User: I have a minibinder of 87 residues and the protein it is meant to bind. What is the target, and where does the binder sit?
Target sequence: MTEHPQPASRSRQGVIEAIRWTEDHLDQKFNVEDLAIRAHVSRKTFQRHFHAVTGSAPLEWLIARRIDLAKHLLETTNLPIRAVARRSGFHGESLFRYHWRRLMGGTPSAWRTHRSKDQQSA
Starting binder sequence: QLFAILGANTIRNLDPQDFLDLYVLFRKRYRRRVRRGRATAAERADYARMRRYVRDFERRYGPIPEDDEEDDEEDDEEFEAFLARIA

The two are predicted to dock like this:
């Protein structure tokens, strides 16, 4: 008795594990193709299962997670923008600023300064 | 030359994030070279060829936003490192 549907269940589990791995490794340089390799599936299969699990496209999800990490670093450190970019998993400062503007508007430096002003209550 | 370094097959097979990032860095470098009068005929041909891939990308994923009036410092190190990563 062969069980042809079992490969789909294994593929979904591999995707879930890749998502969990990502949460601990955002500071590393990788992309969606690397995650598909880690899940042992094709890029198309990865994107399909990823959407089923998260409700999002992998590209947009990964960039958003890295921006969230960058926000945390901007709030909790005095690291220069170049260092925030690298520690957030962006290839370099130019790409970080581009994706930041695309998702957040403005610049990371302006956002850091504005957060300080917004937190004045005394 | 961009296409000589990477090859058309590599560029065609990039995932969407890597293609977007490649184009953003390539466009920024190319426009800086044009502004400074240093763009070669080969570089202009590469840009024109890349624009055809960009139109296909934008049809599927929407327009790629322009870089703002950010006349920033040289970014060649980031571009070269990116090329080495995806080559």
């Amino acid at each position: 008795m062969t069980e042809h549907p079992q490969p789909a269940s294994r593929s979904r589990q591999g995707v879930i594990e890749a998502i969990r791995w990502t949460e601990d490794h955002l500071d590393q340089k990788f992309n969606v193709e690397d995650l598909a390799i880690r899940a042992h599936v094709s890029r198309k299969t990865f994107q399909r299962h990823f959407h089923a699990v998260t409700g999002s496209a992998p590209l947009e999800w990964l960039i958003a997670r890295r921006i969230d990490l960058a926000k945390h670093l901007l709030e909790t450190t005095n690291l220069p923008i170049r260092a925030v970019a690298r520690r957030s998993g962006f290839h370099g400062e130019s790409l970080f600023r581009y994706h930041w503007r695309r998702l957040m508007g403005g610049t990371p430096s302006a956002w850091r300064t504005h957060r300080s002003k917004d937190q004045q209550s005394a | 030359q961009l296409f000589a370094i990477l090859g058309a097959n590599t560029i065609r097979n990039l995932d969407p994030q890597d293609f977007l990032d490649l184009y953003v860095l390539f466009r920024k470098r190319y426009r800086r070279r044009v502004r400074r009068g240093r763009a070669t005929a080969a570089e202009r041909a590469d840009y024109a060829r890349m624009r055809r891939y960009v139109r296909d990308f934008e049809r599927r994923y929407g327009p790629i936003p322009e870089d703002d009036e950010e006349d920033d410092e040289e970014d060649d190190e980031e571009f070269e490192a990116f090329l080495a990563r995806i080559a």

Expert: The target is an HTH araC/xylS-type domain-containing protein from Streptomyces; domains of this family typically bind DNA. Everything said here about structure or binding is computed by a model, and nothing has been measured.

The modelled site includes target helix residues V32, E33, R43, L59, L62, I63, R97, Y98, R101 and R102, and loop residues K29, F30, N31, H91 and G92. It mixes greasy patches with many positive charges. In the starting binder, helix 3 lies against target L59, L95 and Y98, the loop around positions 65 to 75 runs by Y98, R101 and R102, and helix 5 meets the stretch from H91 to L95. This starting design is the first reference.

User: First step: D to V at position 67, in the loop, with E to T at position 78, on helix 5. Do these edits improve complementarity with the target?

Expert: No, binding is predicted to worsen, so the reference stays. Binder D67 only grazes target Y98, but binder E78 hydrogen-bonds to the backbone of target G92, S94 and L95. Threonine is shorter and uncharged, which may cost those bonds. The model finds no reliable placement for the variant, so its new contacts can't be read, and the two edits can't be separated.

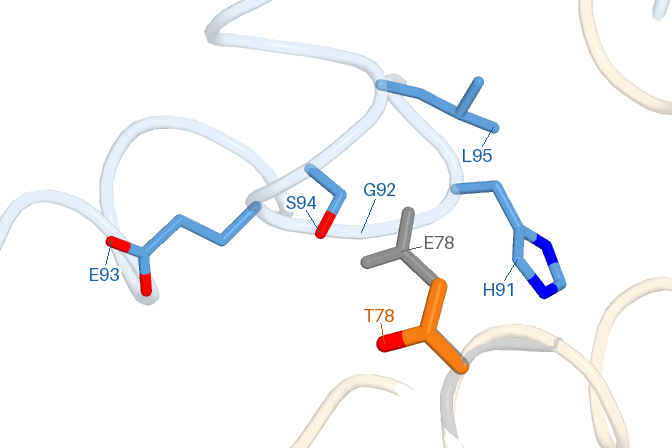
Close-up of E78T near target residues H91, G92, E93, S94 and L95, with the old side chain gray, the new one orange and the target's residues blue. Here and below, any dashes link polar atoms that lie close in one sampled model; some don't hold up in repeat predictions, and the text doesn't count them.

User: Next, E to L at position 78 and F to G at position 82, both on helix 5. Does this variant lose or gain affinity relative to the reference?

Expert: It loses affinity by a large margin, according to the prediction, and is dropped. Binder F82 packs against target H91 and L95, and its backbone bonds to H91. Glycine has no side chain to pack, and leucine can't hydrogen-bond through its side chain as E78 does. Those are plausible reasons, though again the modelled pose is too uncertain to show what replaces the old contacts.

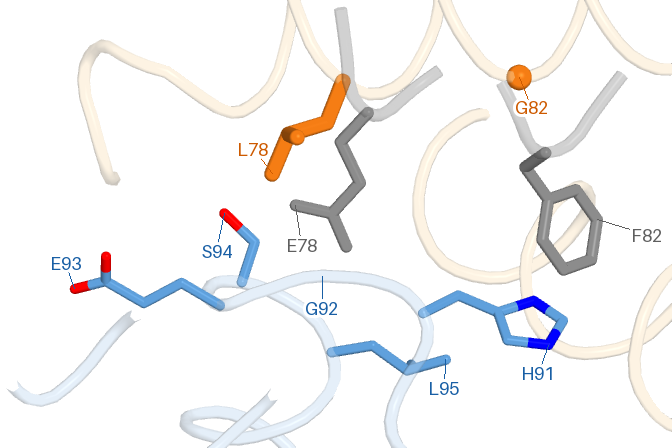
Close-up of E78L and F82G near target residues H91, G92, E93, S94 and L95.

User: Now R to Y at position 27, on helix 3, and A to V at position 81, on helix 5. With these, would the binder hold the target more firmly?

Expert: No, about as firmly as before, by the model's estimate, so the reference is kept. Both positions sit at the edge: binder R27 scarcely meets target Y98, and A81 scarcely meets H91. Y27 makes no lasting contact, and V81 does no more than alanine did. Binder E69 gains a salt bridge with target R101, yet no overall benefit is predicted.

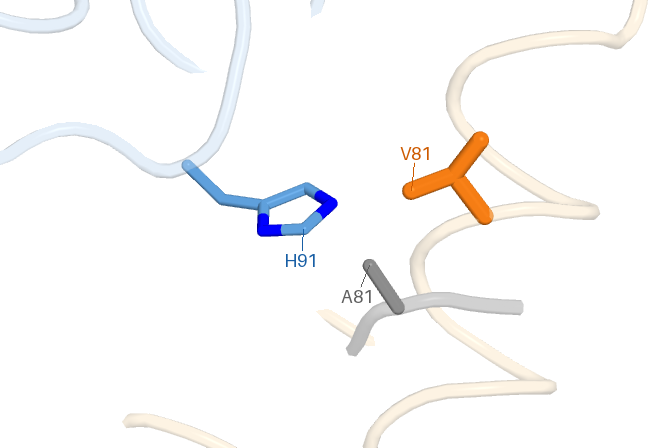
Close-up of A81V near target residue H91.

User: What do P to R at position 65 and D to P at position 67, both in the loop, do to the strength of the complex?

Expert: They strengthen it, the model predicts, and both edits enter the reference. The backbone at position 65 already bonds to target Y98; with arginine there, it also bonds to R102. P67 packs on target Y98, R101 and R102, where D67 barely reached Y98. The broader contact probably helps, but this step alone can't divide the credit.

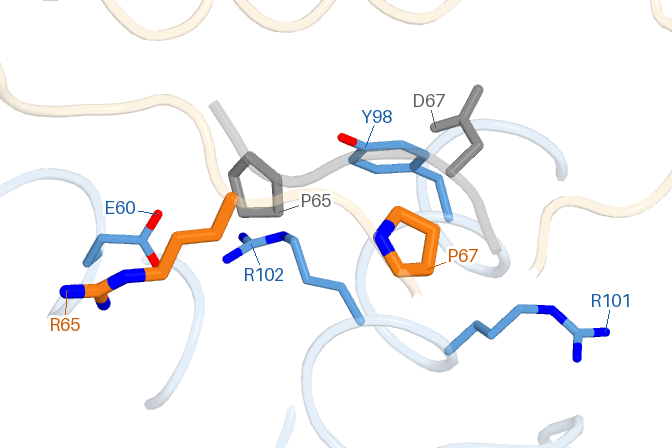
Close-up of P65R and D67P near target residues E60, Y98, R101 and R102.

User: From that reference, take D to S at position 21, on helix 3, and P back to D at position 67. How do they change affinity?

Expert: They probably lower it, so R65 and P67 remain in the reference. S21 still packs on target L95, as D21 did. D67, however, only brushes target R101, giving up proline's contacts with Y98, R101 and R102. Binder D18 also loses its salt bridge with target K29. Less contact in the loop is a likely factor, though the D21 edit may contribute.

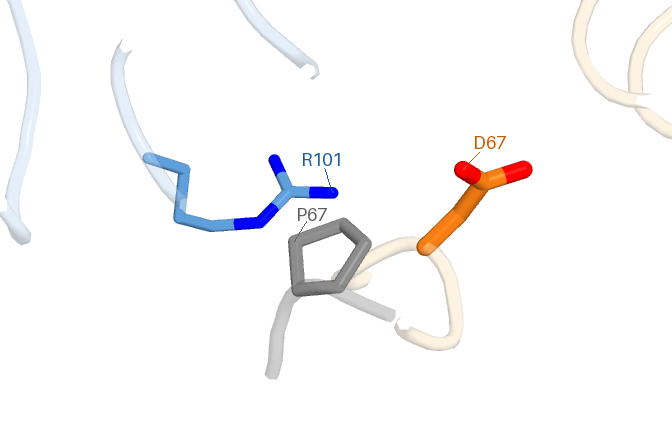
Close-up of P67D near target residue R101.

User: I'm planning to introduce P to T at position 67 by itself. What happens to binding?

Expert: Binding is predicted to decrease, and P67 stays. T67 keeps its packing on target Y98 but loses R101 and R102. Nearby, binder D75 lets go of target S94, while D21 gains a hydrogen bond to H99. As the only edit, this one isolates the position: proline is predicted to beat threonine here, perhaps because it offers a greasier surface.

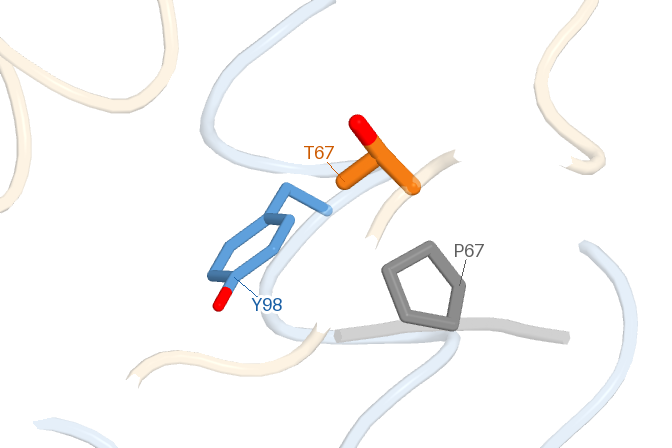
Close-up of P67T near target residue Y98.

User: Then Q to M at position 17, on helix 3, with D to E at position 68, in the loop. Do they improve complementarity?

Expert: Yes, binding is predicted to improve, and both edits join the reference. Binder Q17 packs only on target L59, whereas M17 reaches L59, L62 and I63. A greasy side chain suits that greasy patch, which probably matters. Position 68 has no steady contact before or after, so the contacts give no reason to credit E68, though the step doesn't test it separately.

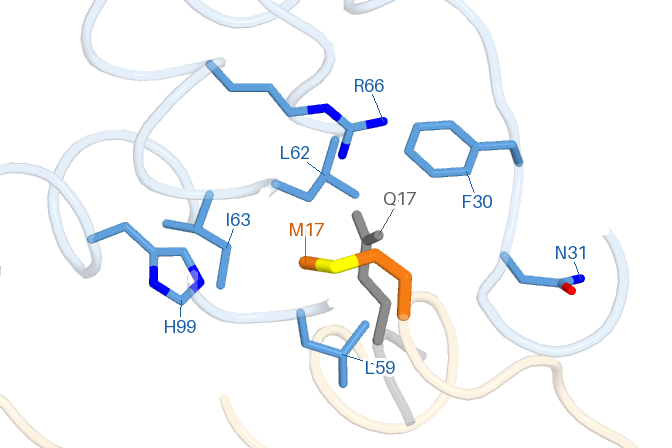
Close-up of Q17M near target residues F30, N31, L59, L62, I63, R66 and H99.

User: With those in place, D to N at position 15, in the loop before helix 3, and F to L at position 82. Does the variant gain or lose affinity?

Expert: It is predicted to lose affinity, so D15 and F82 stay. The direct contacts don't explain why: N15 still packs on target N31, and L82 still packs on H91. The losses lie elsewhere, including binder D18's salt bridge with target K29 and R27's hydrogen bond to Y98. Asparagine does remove a negative charge from a region near K29, which may play a part.

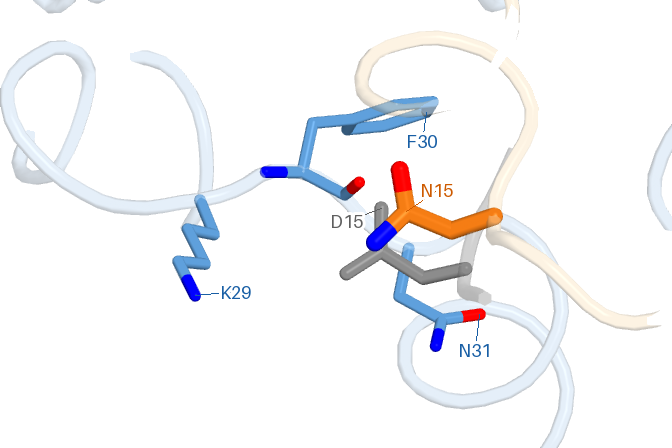
Close-up of D15N near target residues K29, F30 and N31.

User: Suppose the binder carried M back to Q at position 17 and R back to P at position 65. Would it hold on more firmly?

Expert: No, far less firmly, the model predicts, and the reference keeps M17 and R65. Q17 falls back to packing on target L59 alone, without L62 and I63. P65 keeps the backbone bond to target Y98 and the packing on R102, so the visible loss is clearer at position 17. Still, the edits came together and their shares are unknown.

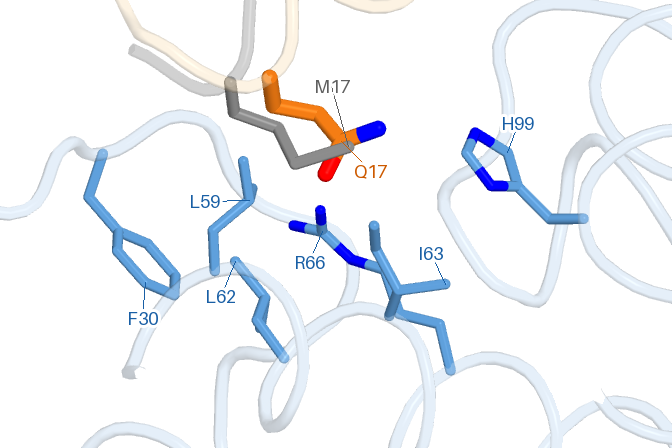
Close-up of M17Q near target residues F30, L59, L62, I63, R66 and H99.

User: What does K to M at position 28, on helix 3, do to the strength of the complex?

Expert: It strengthens it, by prediction, and M28 is carried forward. Binder K28 hydrogen-bonds to target S94 but sits close to R97, another positive charge. M28 gives up that bond and packs on target S94 and Y98 instead. Since this is a lone edit, the predicted gain belongs to it; relief from like charges and added greasy contact are the likely reasons.

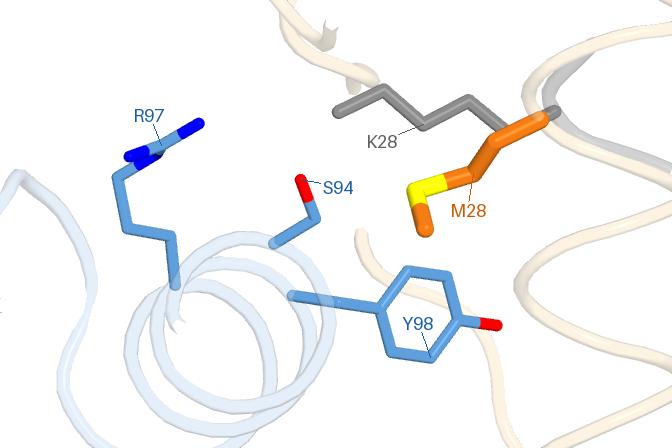
Close-up of K28M near target residues S94, R97 and Y98.

User: Next, two tryptophans: D to W at position 15 and R to W at position 65. How do they change affinity?

Expert: They probably lower it, and neither is kept. W65 actually touches more of the target, packing on Y98, R101 and R102. W15 packs on target N31 and E33 but can't replace D15's salt bridge with K29, since it has no charge. Binder P16 and F57 also lose their packing on target L59. The lost charge pair may matter, but the step doesn't separate the edits.

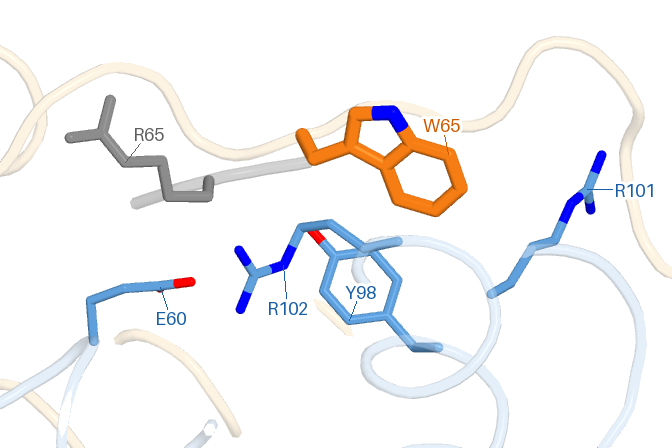
Close-up of R65W near target residues E60, Y98, R101 and R102.

User: I'm considering Y to N at position 61, on helix 4, and R to E at position 65. What happens to binding?

Expert: Binding is predicted to decrease, so Y61 and R65 stay. E65 gains a salt bridge with target R102, as opposite charges can. Binder Y61, though, packs on target V32 and R43 and hydrogen-bonds to E33, while N61 only skims Q47. Neighbouring R60 loses its contacts with R43 too. Losing the aromatic ring probably outweighs the new salt bridge, though that is an inference from a paired edit.

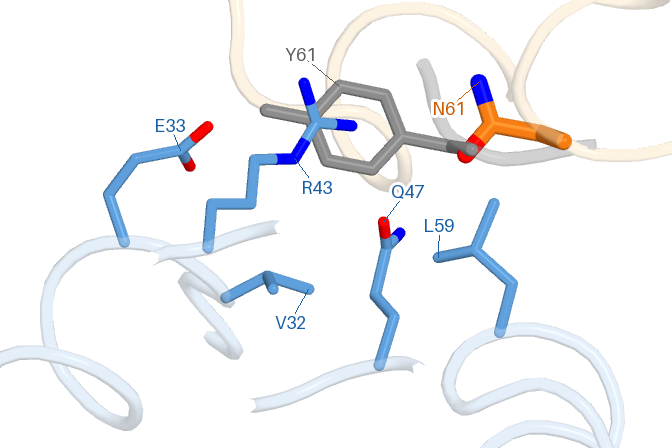
Close-up of Y61N near target residues V32, E33, R43, Q47 and L59.

User: Now L to I at position 25, on helix 3, and E to Q at position 66, in the loop. Do they improve complementarity?

Expert: No, binding is predicted to worsen greatly, and the reference is unchanged. Binder L25 packs on target L95, but I25 hardly meets it. Position 66 skirts target Y98 and R102 with either residue. Binder R27 also loses its hydrogen bond to Y98. Isoleucine is just as greasy as leucine, so its different shape may be the problem, but the contacts don't fully explain so large a drop.

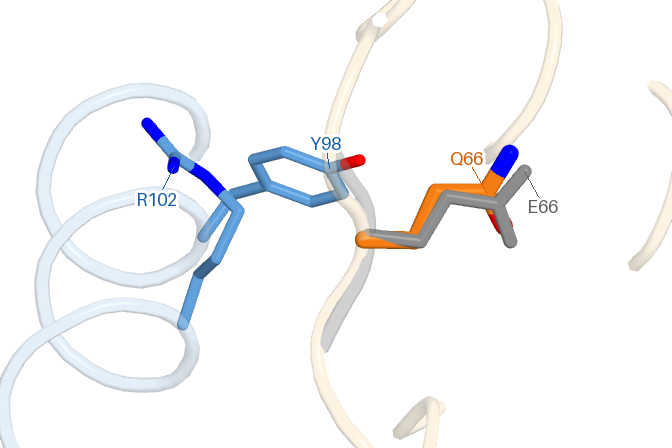
Close-up of E66Q near target residues Y98 and R102.

User: Take M to W at position 17 alone. Does it gain or lose affinity relative to the reference?

Expert: It loses affinity in the prediction, so M17 stays. W17 packs on target K29, F30, L59 and L62 and hydrogen-bonds to the backbone of F30, but it misses I63. Binder D15 loses its packing on target N31, and Y61 its packing on R43. Tryptophan's bulk may disturb those neighbours, so a longer contact list at one position isn't enough.

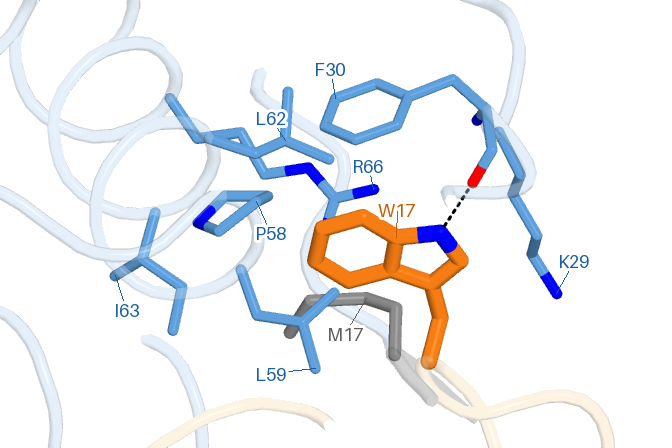
Close-up of M17W near target residues K29, F30, P58, L59, L62, I63 and R66.

User: And with Y to W at position 61 and E to S at position 78, would the binder hold on more firmly?

Expert: No, less firmly, the model predicts, and both original residues stay. W61 spreads over target V32, E33, R43, Q47 and L59 but drops the hydrogen bond to E33. S78 just touches target S94, whereas E78 bonds to S94 and to the backbone of G92, E93, S94 and L95. Serine's shorter side chain probably costs more than tryptophan adds, though the pair isn't split.

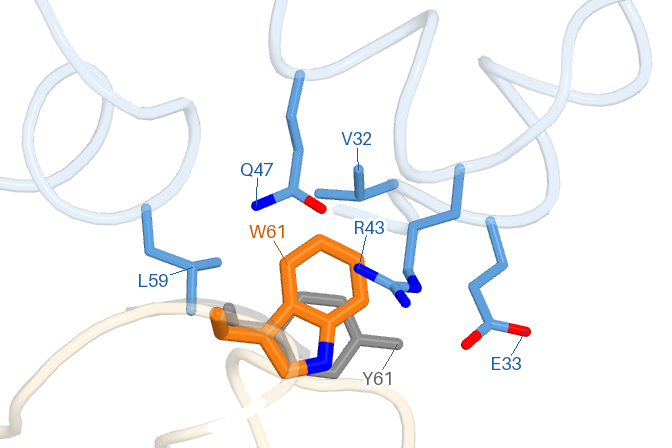
Close-up of Y61W near target residues V32, E33, R43, Q47 and L59.

User: Last, R to P at position 65 and E to D at position 66, both in the loop. What do they do to the strength of the complex?

Expert: They weaken it, by prediction, so the reference stands. P65 keeps the backbone bond to target Y98 and the packing on R102, and D66 merely grazes Y98. The direct contacts therefore explain little. Elsewhere, binder R27 loses its bond to Y98 and Y61 its packing on V32. Proline does remove a positive charge, but whether that matters is unclear.

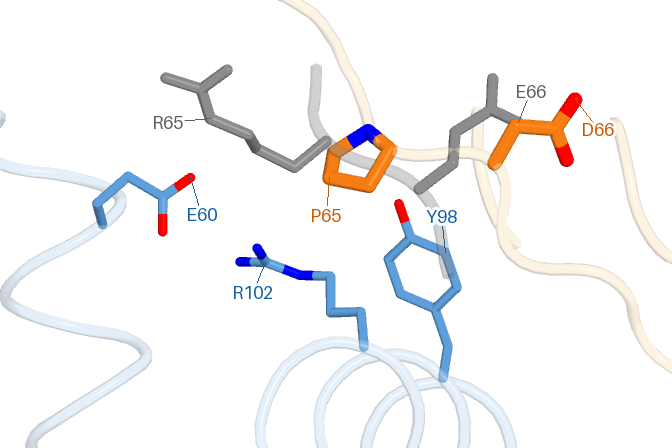
Close-up of R65P and E66D near target residues E60, Y98 and R102.

User: Which design is the overall best, then?

Expert: It is the reference after the K28M step, with five edits to the start: Q17M, K28M, P65R, D67P and D68E. It is predicted to bind far better than the starting design, with a confidently modelled interface.
Final binder sequence: QLFAILGANTIRNLDPMDFLDLYVLFRMRYRRRVRRGRATAAERADYARMRRYVRDFERRYGPIREPEEEDDEEDDEEFEAFLARIA

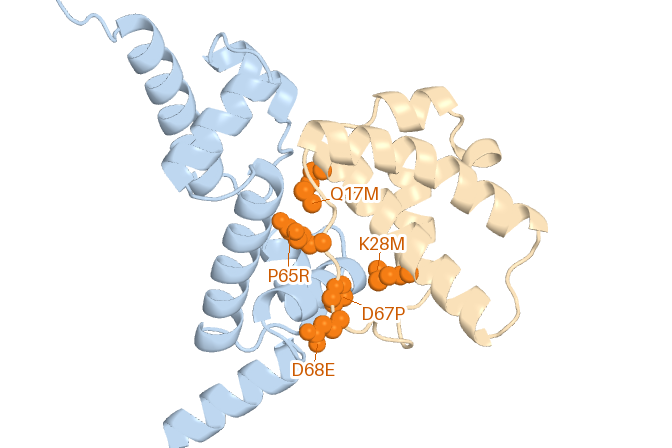
The whole final complex, with the target pale blue, the binder pale orange and the side chains that differ from the start shown as orange spheres.

User: What does this target want from a binder?

Expert: The predictions favor a flexible, greasy side chain of moderate size at position 17, against target L59, L62 and I63. Methionine does better there than tryptophan, tested alone, and glutamine, tested in a pair. At position 28 they favor methionine over lysine, which puts a positive charge near target R97. At position 67 they favor proline, packed on Y98, R101 and R102; threonine alone is worse, and aspartate is worse in a pair.

Other lessons are less certain because the edits came in pairs. Position 78 seems to want glutamate, long enough to bond along target G92 to L95: threonine, leucine and serine all do worse. Position 61 seems to want tyrosine, which combines a ring against V32 and R43 with a bond to E33. Leucine at 25, phenylalanine at 82 and aspartate at 15 also look worth keeping. Arginine at 65 belongs to the best design, but its own share is unproven, as is that of glutamate at 68.

What to avoid, then, is positive charge beside R97, short or greasy replacements for E78, and bulk added just to gain contacts. Tryptophan at 17 touches plenty of the target and is still predicted to bind less well.